Interviewer: A leucine on a helix of our target, bacterial 8-oxo-dGTP diphosphatase, lies among phenylalanines of the starting antibody Fv.

The target is: MKKEINVVGAVLVKENKILCCQRGPGRSLAYLWEFPGGKIEVGETKIDALARELKEELKISVSIEKNEFAFCRFDYDFGVVHLTTFICHLIDGEPELTEHIAIKWLEPKDIGELDWETADLPTVSKIVQEGIR

The starting binder is: VH: EVQLQESGPSLVKPSQTLSLTCSVTGDSKAGKFLSWIRKFPGNKLEYMGYIFFNGYTGYHPSLKSRISITRDTSKNQHYLQLSSVTTEDTATYYCANFFLDYWGEGTLVTVSA VL: DIVLTQSPATLSVTPGDSVSLSCRASQSVSNHLHWYQQKSHESPRLLIKYADELVSGIPSRFSGSGSGTDFTLSINSVETEDFGMYFCQQSYGDPVTFGGGTKLEIK

Predicted structure:
């Protein structure tokens, strides 16, 4: 019986561009690109977890759209990962690199060129196909 | 403006390998992330698996020993192979994008001796 | 696998009737339940995503509701072009699964 791992991620939008973050060398799948976010902790809603993670990782405050943008489930040897992504808009701050080695702001048509972490690919597919609304 | 088109043989004998091609033309958004689905006689739909543009694949557990999804990015083509077919594999086969909101026209494959 | 059970299997109606189609999941799928229409000789067409979000270009007589395990597709005042098969699909669990379908047919 595998444990369930619930993760949230941000499609952070500014001027029709999306923030893409590159993983650092001290993490699994180093140097791949990802949407910022993290695990939902006990007692948190998805939106609270995402707001907390963005503050911790990037030192920013965002508004988070209520509707989920994309969802995926991956069955890994260590557990079943559930990733939910949300469209976010910057309220305050500028992204600071704390855990990531690079960031890029890219339009929807360009994000498919990055080497994405696998769990983020469903969200990337939706952005490329539909744009950000 | 995007088109997904399935092609391949319409008749396959039991124990052979079913091989189908999905060609993507027009707007290539759907071709970056592709799924294969089949519809059996009696209107039952089964999600078979997917491939992302980086080559990562995921397969339905019941098919995992028999299925292969591959791609040729230079031709904008994706391939489904299903080995050791039986008459129970008779179905209409569709390709679609990952979120299943753009579908090809489908191609009927009959498995018969 | 998460099993989606659709009922009724067949629904015979006269144009102008309002109908509801049921989809029940064997375990919670949150709001990750989607509805498709498939007419004869056509590919499936997405109608409703995430339980209740109407897809752009789909007539407003279609609506969806529910969360968790019980979901409903409603068609207010069925039109002649609405006859065909309707499928629910969940994207919460792996693998993705479809319901067995409801056939909407003219009485």
């Amino acid at each position: 019986m595998k444990k369930e791992i619930n993760v949230v991620g941000a499609v952070l939008v500014k001027e029709n561009k999306i923030l893409c973050c590159q993983r650092g060398p001290g993490r699994s799948l180093a140097y791949l690109w990802e949407f910022p976010g993290g695990k939902i902790e006990v007692g948190e809603t998805k939106i609270d977890a995402l707001a907390r993670e963005l503050k911790e990782e990037l030192k920013i405050s965002v508004s988070i759209e209520k509707n989920e943008f994309a969802f995926c489930r991956f069955d890994y040897d260590f557990g079943v990962v559930h990733l939910t992504t949300f469209i976010c808009h910057l309220i305050d701050g500028e992204p600071e690199l704390t855990e990531h080695i690079a960031i890029k702001w890219l339009e929807p048509k360009d994000i498919g060129e990055l080497d994405w972490e696998t769990a983020d690919l469903p969200t990337v597919s939706k952005i490329v196909q539909e744009g950000i609304r | 403006e995007v088109q997904l088109q399935e092609s391949g043989p319409s008749l396959v004998k039991p124990s052979q390998t079913l091989s189908l091609t999905c060609s993507v033309t027009g707007d290539s958004k759907a071709g970056k992330f592709l799924s294969w689905i089949r519809k059996f006689p009696g209107n039952k739909l089964e999600y078979m698996g997917y491939i992302f543009f980086n080559g990562y694949t995921g397969y339905h557990p019941s098919l995992k020993s028999r299925i292969s999804i591959t791609r040729d990015t230079s031709k904008n083509q994706h391939y489904l192979q299903l080995s050791s077919v039986t008459t129970e594999d008779t179905a209409t086969y569709y390709c679609a994008n990952f979120f299943l909101d753009y579908w090809g026209e489908g191609t009927l494959v009959t498995v018969s001796a | 696998d998460i099993v989606l059970t659709q009922s009724p299997a067949t629904l015979s109606v006269t144009p102008g009737d309002s109908v509801s189609l049921s989809c029940r999941a064997s375990q919670s799928v949150s709001n990750h339940l989607h509805w498709y229409q498939q007419k004869s000789h056509e590919s499936p067409r997405l109608l409703i995503k995430y339980a209740d979000e109407l897809v752009s270009g789909i007539p407003s007589r279609f609506s969806g509701s529910g969360s968790g395990t019980d979901f409903t597709l409603s068609i207010n005042s069925v039109e002649t072009e609405d006859f065909g098969m309707y499928f629910c699909q969940q994207s919460y669990g792996d693998p993705v699964t479809f319901g067995g379908g409801t056939k909407l047919e003219i009485k």

How should we read its mutants?

Designer: Structures and binding effects alike are a model's presumably reasonable guesses, not measurements. Numbering is sequential along each chain. H: and L: mark the heavy and light chains, and target residues have no prefix. Each mutant is compared with the reference, the best design so far.

Interviewer: What happens with H:F53Y and L:H32F?

Designer: Predicted binding is reduced. Originally H:F53 rests against L121, while L:H32 touches F71 and hydrogen-bonds to E68. Phenylalanine cannot make that bond, which may matter, but the mutant has no reliable placement to inspect.

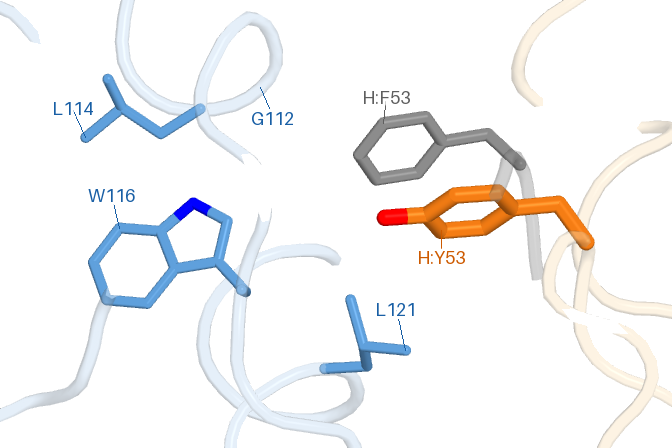
H:F53Y near W116 and L121, with the old side chain gray, the new one orange and target residues blue. These views use one predicted model apiece and draw its polar contacts as dashes; the text counts only contacts that most of the models share.

Interviewer: And H:K32L, H:F33N, H:F53Y and H:F98Y together?

Designer: They are predicted to strengthen binding, and become the reference. H:N33 trades ring packing for a hydrogen bond to the L121 backbone, while H:Y53 covers L121, V124 and S125, as H:F33 does originally. H:Y98 stays against P122, and H:L32 only grazes the target. The H:G31 backbone bonds to S125 and H:N54 meets L121, though H:K29 leaves V128. The helix seems better matched, but no single change can take the credit.

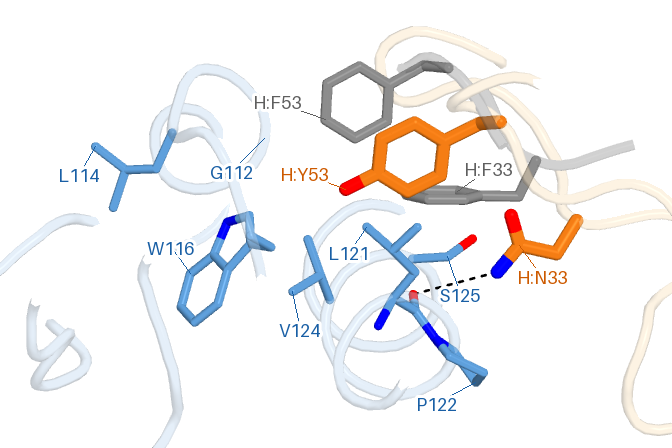
H:F53Y and H:F33N beside L121, P122, V124 and S125.

Interviewer: What about H:L32F with H:Y98R?

Designer: This is expected to be a much weaker binder. Its position on the target is uncertain, so I can only infer that charged arginine replaces the ring against P122 poorly.

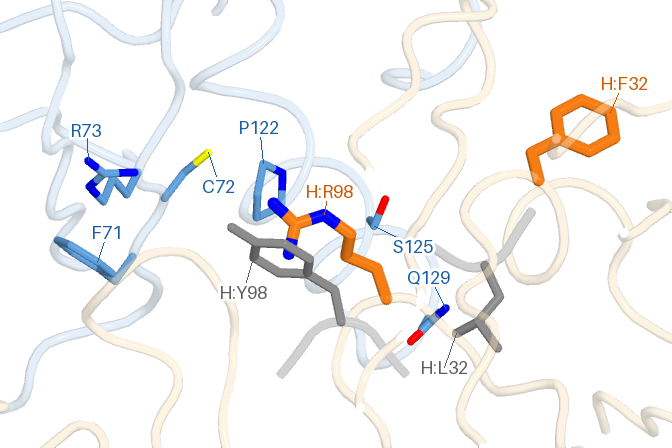
H:Y98R and H:L32F with R73, P122, S125 and Q129.

Interviewer: How does L:G93E fare?

Designer: Predicted binding is essentially unchanged. The glycine brushes R73, whereas glutamate approaches the similarly charged E4, apparently at little net cost. Glycine stays.

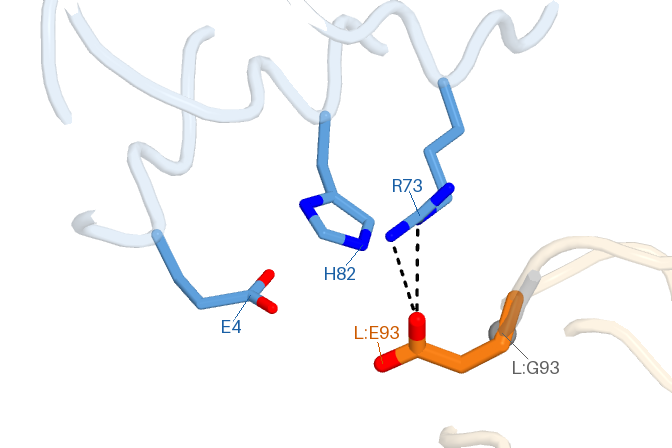
L:G93E near E4, R73 and H82.

Interviewer: What does H:N54Q do?

Designer: It is predicted to weaken binding greatly. Both amides touch L121, while neighbouring H:Y56 shifts from F74 to L121. The extra methylene may disturb CDR-H2, though the contacts hardly explain so large a loss.

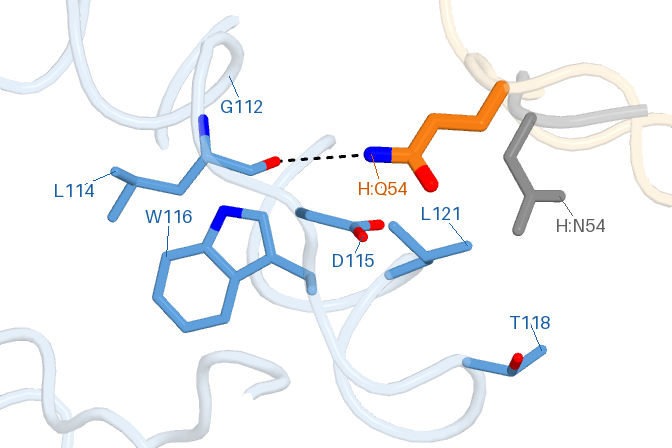
H:N54Q beside W116, T118 and L121.

Interviewer: And H:Y98H, in CDR-H3?

Designer: Predicted binding is sharply reduced. Histidine still meets P122, so the contacts give no explanation. Aromatic faces stack well on proline, and perhaps a smaller, more polar ring does so less effectively.

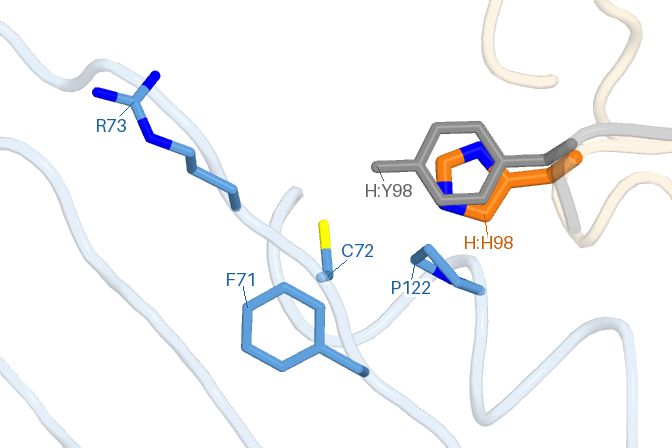
H:Y98H with F71, C72, R73 and P122.

Interviewer: What comes of L:D94M?

Designer: Expected binding is about the same, so aspartate stays. Methionine gives up the salt bridge to R73 but still lies against it, suggesting that the charge is dispensable.

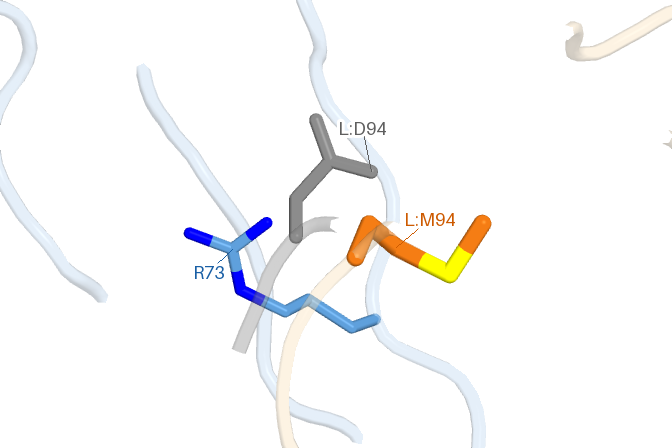
L:D94M beside R73.

Interviewer: How about L:N31R?

Designer: Predicted binding hardly moves, and the reference stands. Asparagine skims K46 and E68, while arginine finds no lasting partner. Elsewhere the H:A30 backbone bonds to Q129 and H:N33 touches S125, without evident benefit.

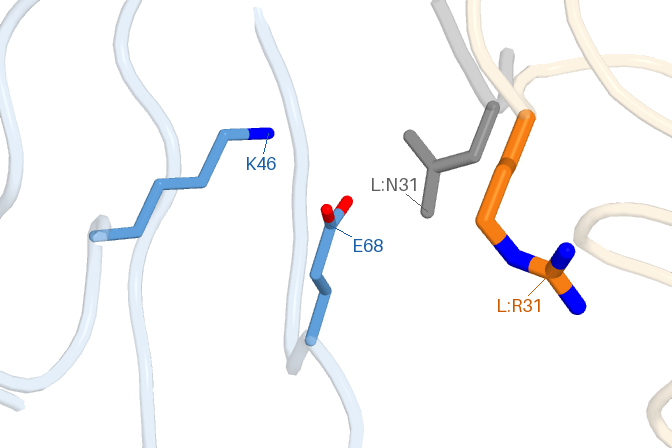
L:N31R near K46 and E68.

Interviewer: Suppose we combine H:A30I, H:Y53V, H:Y56W and L:G93V?

Designer: Predicted binding is roughly unchanged, and none is kept. H:I30 gains packing on G112 and V128, but H:V53 retains only L121, and the H:G31 bond to S125 disappears. H:W56 exchanges F74 for Y76 while keeping T118, and L:V93 remains marginal beside R73. Gains and losses may cancel.

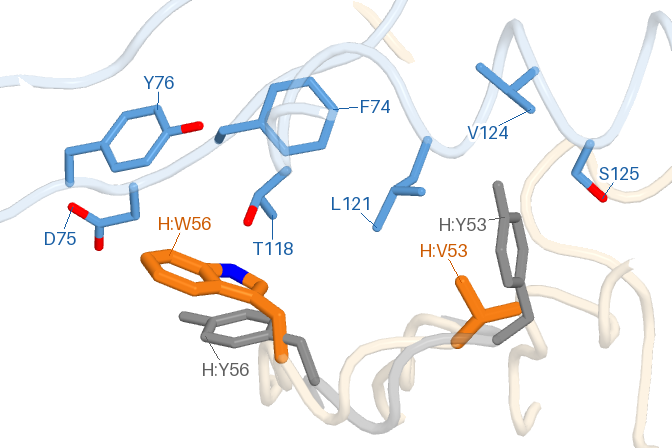
H:Y56W and H:Y53V with F74, Y76, T118, L121 and S125.

Interviewer: What of H:N54D with H:Y98D?

Designer: The pair is predicted to weaken binding severely. No dependable arrangement emerges. The replaced residues lie against L121 and P122, and burying carboxylates on such nonpolar surface is plausibly costly.

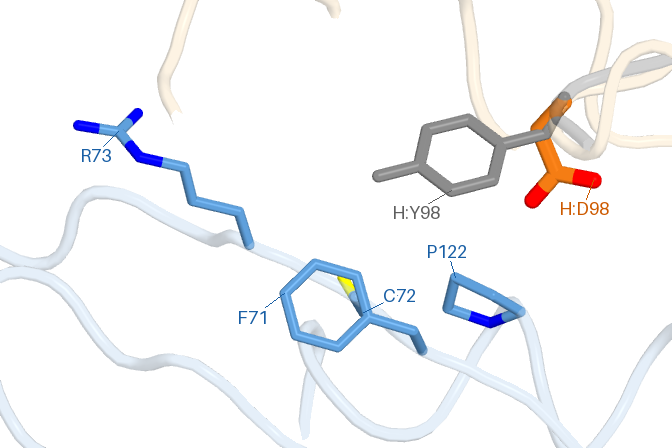
H:Y98D, overlaid on the reference's pose, near F71, R73 and P122.

Interviewer: And H:A30K?

Designer: It leaves predicted binding about level, so alanine remains. A faint touch on V128 becomes a salt bridge to E113. Water probably competes for such a pairing at the interface's edge.

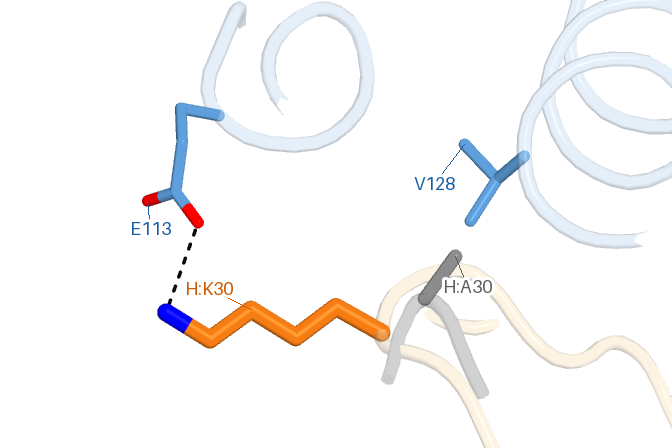
H:A30K with E113 and V128.

Interviewer: How do H:F99L, L:Y50K, L:E53N and L:D94Y do together?

Designer: The mutant is expected to be a weaker binder. H:L99 leaves A70 and P122 for F71, L:N53 loosens from N67, and L:Y94 touches R73 without a salt bridge. L:K50 gains one with E68, and new packing appears on F71, C72 and Q129. Losing the ring on P122 may outweigh those gains, but that change is not isolated.

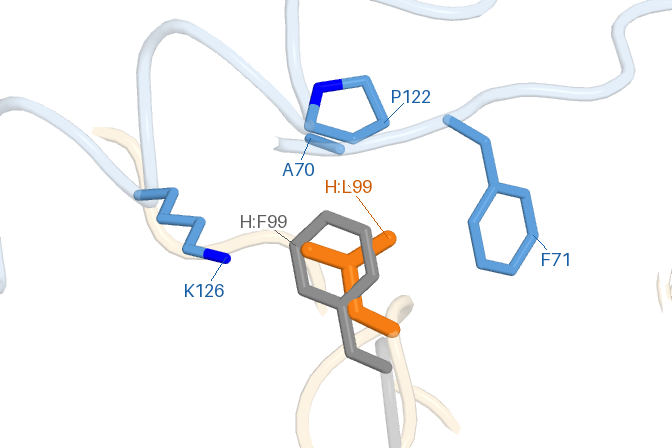
H:F99L among A70, F71, P122 and K126.

Interviewer: What does H:Y56V give?

Designer: Predicted binding is improved, making this the reference. Tyrosine touches F74 and T118, whereas valine keeps only F74. A compact hydrophobic group may fit more comfortably, although the contacts alone do not explain the gain.

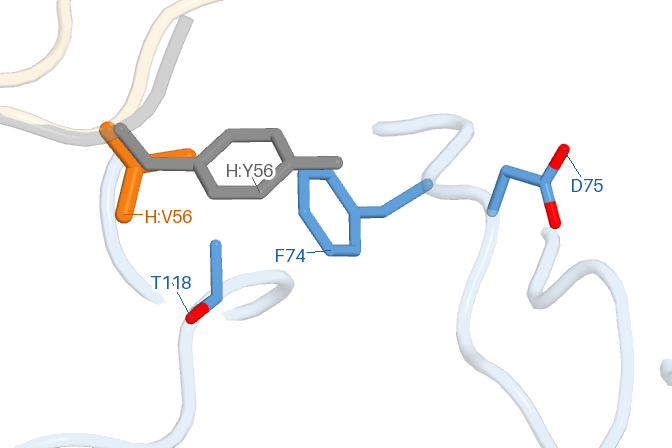
H:Y56V beside F74, D75 and T118.

Interviewer: And L:S30D, in CDR-L1?

Designer: It is predicted to strengthen binding and is carried forward. Serine has no stable partner, but aspartate forms a salt bridge with K46, the likely source of the benefit. H:Y102 also gains a hydrogen bond to Q129.

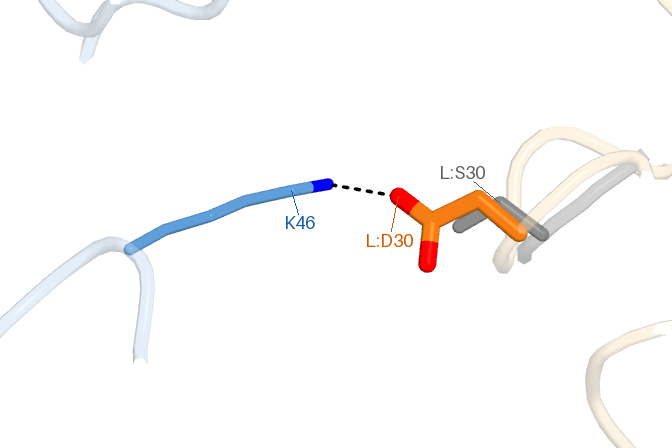
L:S30D beside K46.

Interviewer: What follows from L:H32R with L:Y50T?

Designer: We get an expected stronger binder and a new reference. Arginine keeps the F71 contact, turns histidine's hydrogen bond with E68 into a salt bridge, and hydrogen-bonds to T84, despite the nearby positive K46. L:T50 largely withdraws from E68, possibly making room, so the credit belongs to the pair.

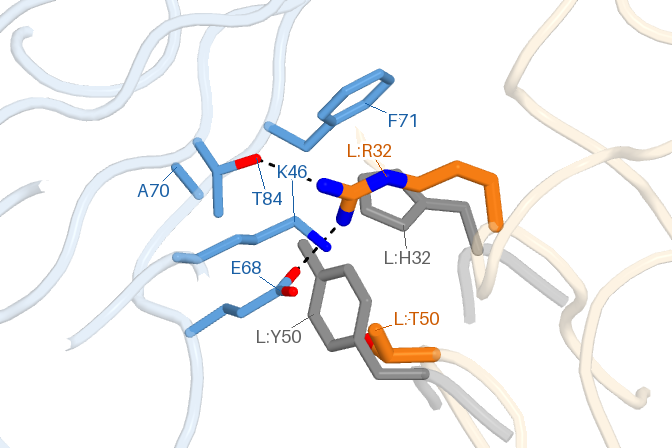
L:H32R and L:Y50T with K46, E68, F71 and T84.

Interviewer: How about H:N33K?

Designer: Predicted binding is greatly reduced. Lysine lies against S125 and lacks asparagine's bond to the L121 backbone. H:G31 and H:Y53 lose their hold on S125, and H:L32 loses Q129, suggesting that the long, charged chain unsettles the whole patch.

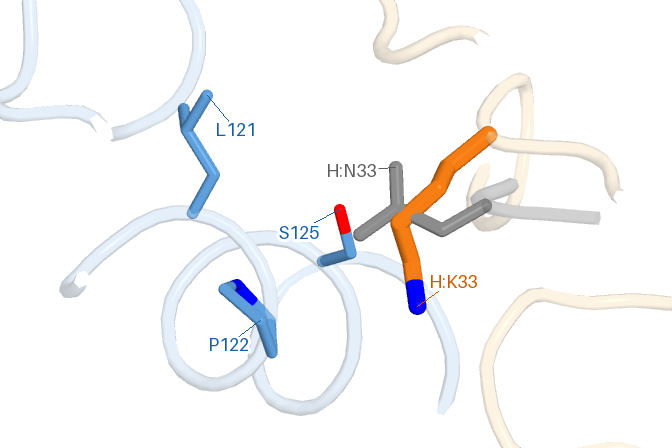
H:N33K near L121, P122 and S125.

Interviewer: Which design is best overall?

Designer: The one carrying H:K32L, H:F33N, H:F53Y, H:Y56V, H:F98Y, L:S30D, L:H32R and L:Y50T. Its predicted binding is far better than the start's, with a confidently modelled interface.

Its sequence is: VH: EVQLQESGPSLVKPSQTLSLTCSVTGDSKAGLNLSWIRKFPGNKLEYMGYIFYNGVTGYHPSLKSRISITRDTSKNQHYLQLSSVTTEDTATYYCANYFLDYWGEGTLVTVSA VL: DIVLTQSPATLSVTPGDSVSLSCRASQSVDNRLHWYQQKSHESPRLLIKTADELVSGIPSRFSGSGSGTDFTLSINSVETEDFGMYFCQQSYGDPVTFGGGTKLEIK

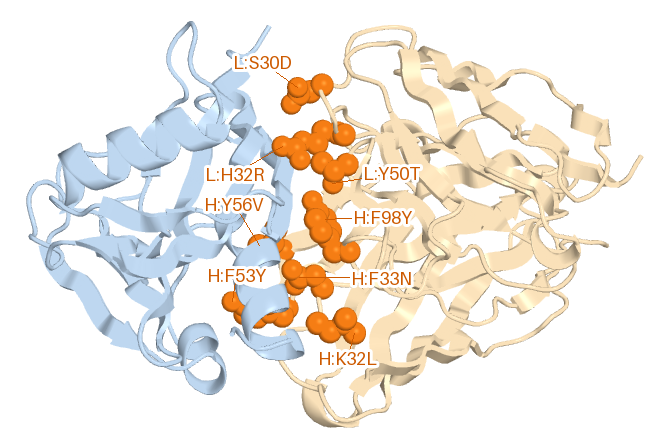
The final complex, with the target pale blue, the binder pale orange and side chains differing from the start as orange spheres.

Interviewer: So what does this target want from a binder?

Designer: The predictions favor aromatic rings around L121 and P122, supplied by H:F52, H:Y53, H:Y98 and H:F99. Alongside them they favor short amides at H:N33 and H:N54, and compact H:V56 against F74. On the light chain, they favor complementary charges: L:D30 facing K46, and L:R32 facing E68, accompanied by small L:T50. Salt bridges to E113 or R73 appear optional.

They disfavor lysine in place of H:N33, glutamine in place of H:N54 and histidine in place of H:Y98. Less certainly, since those changes come in combinations, they argue against putting a charge on P122 or removing the ring of H:F99.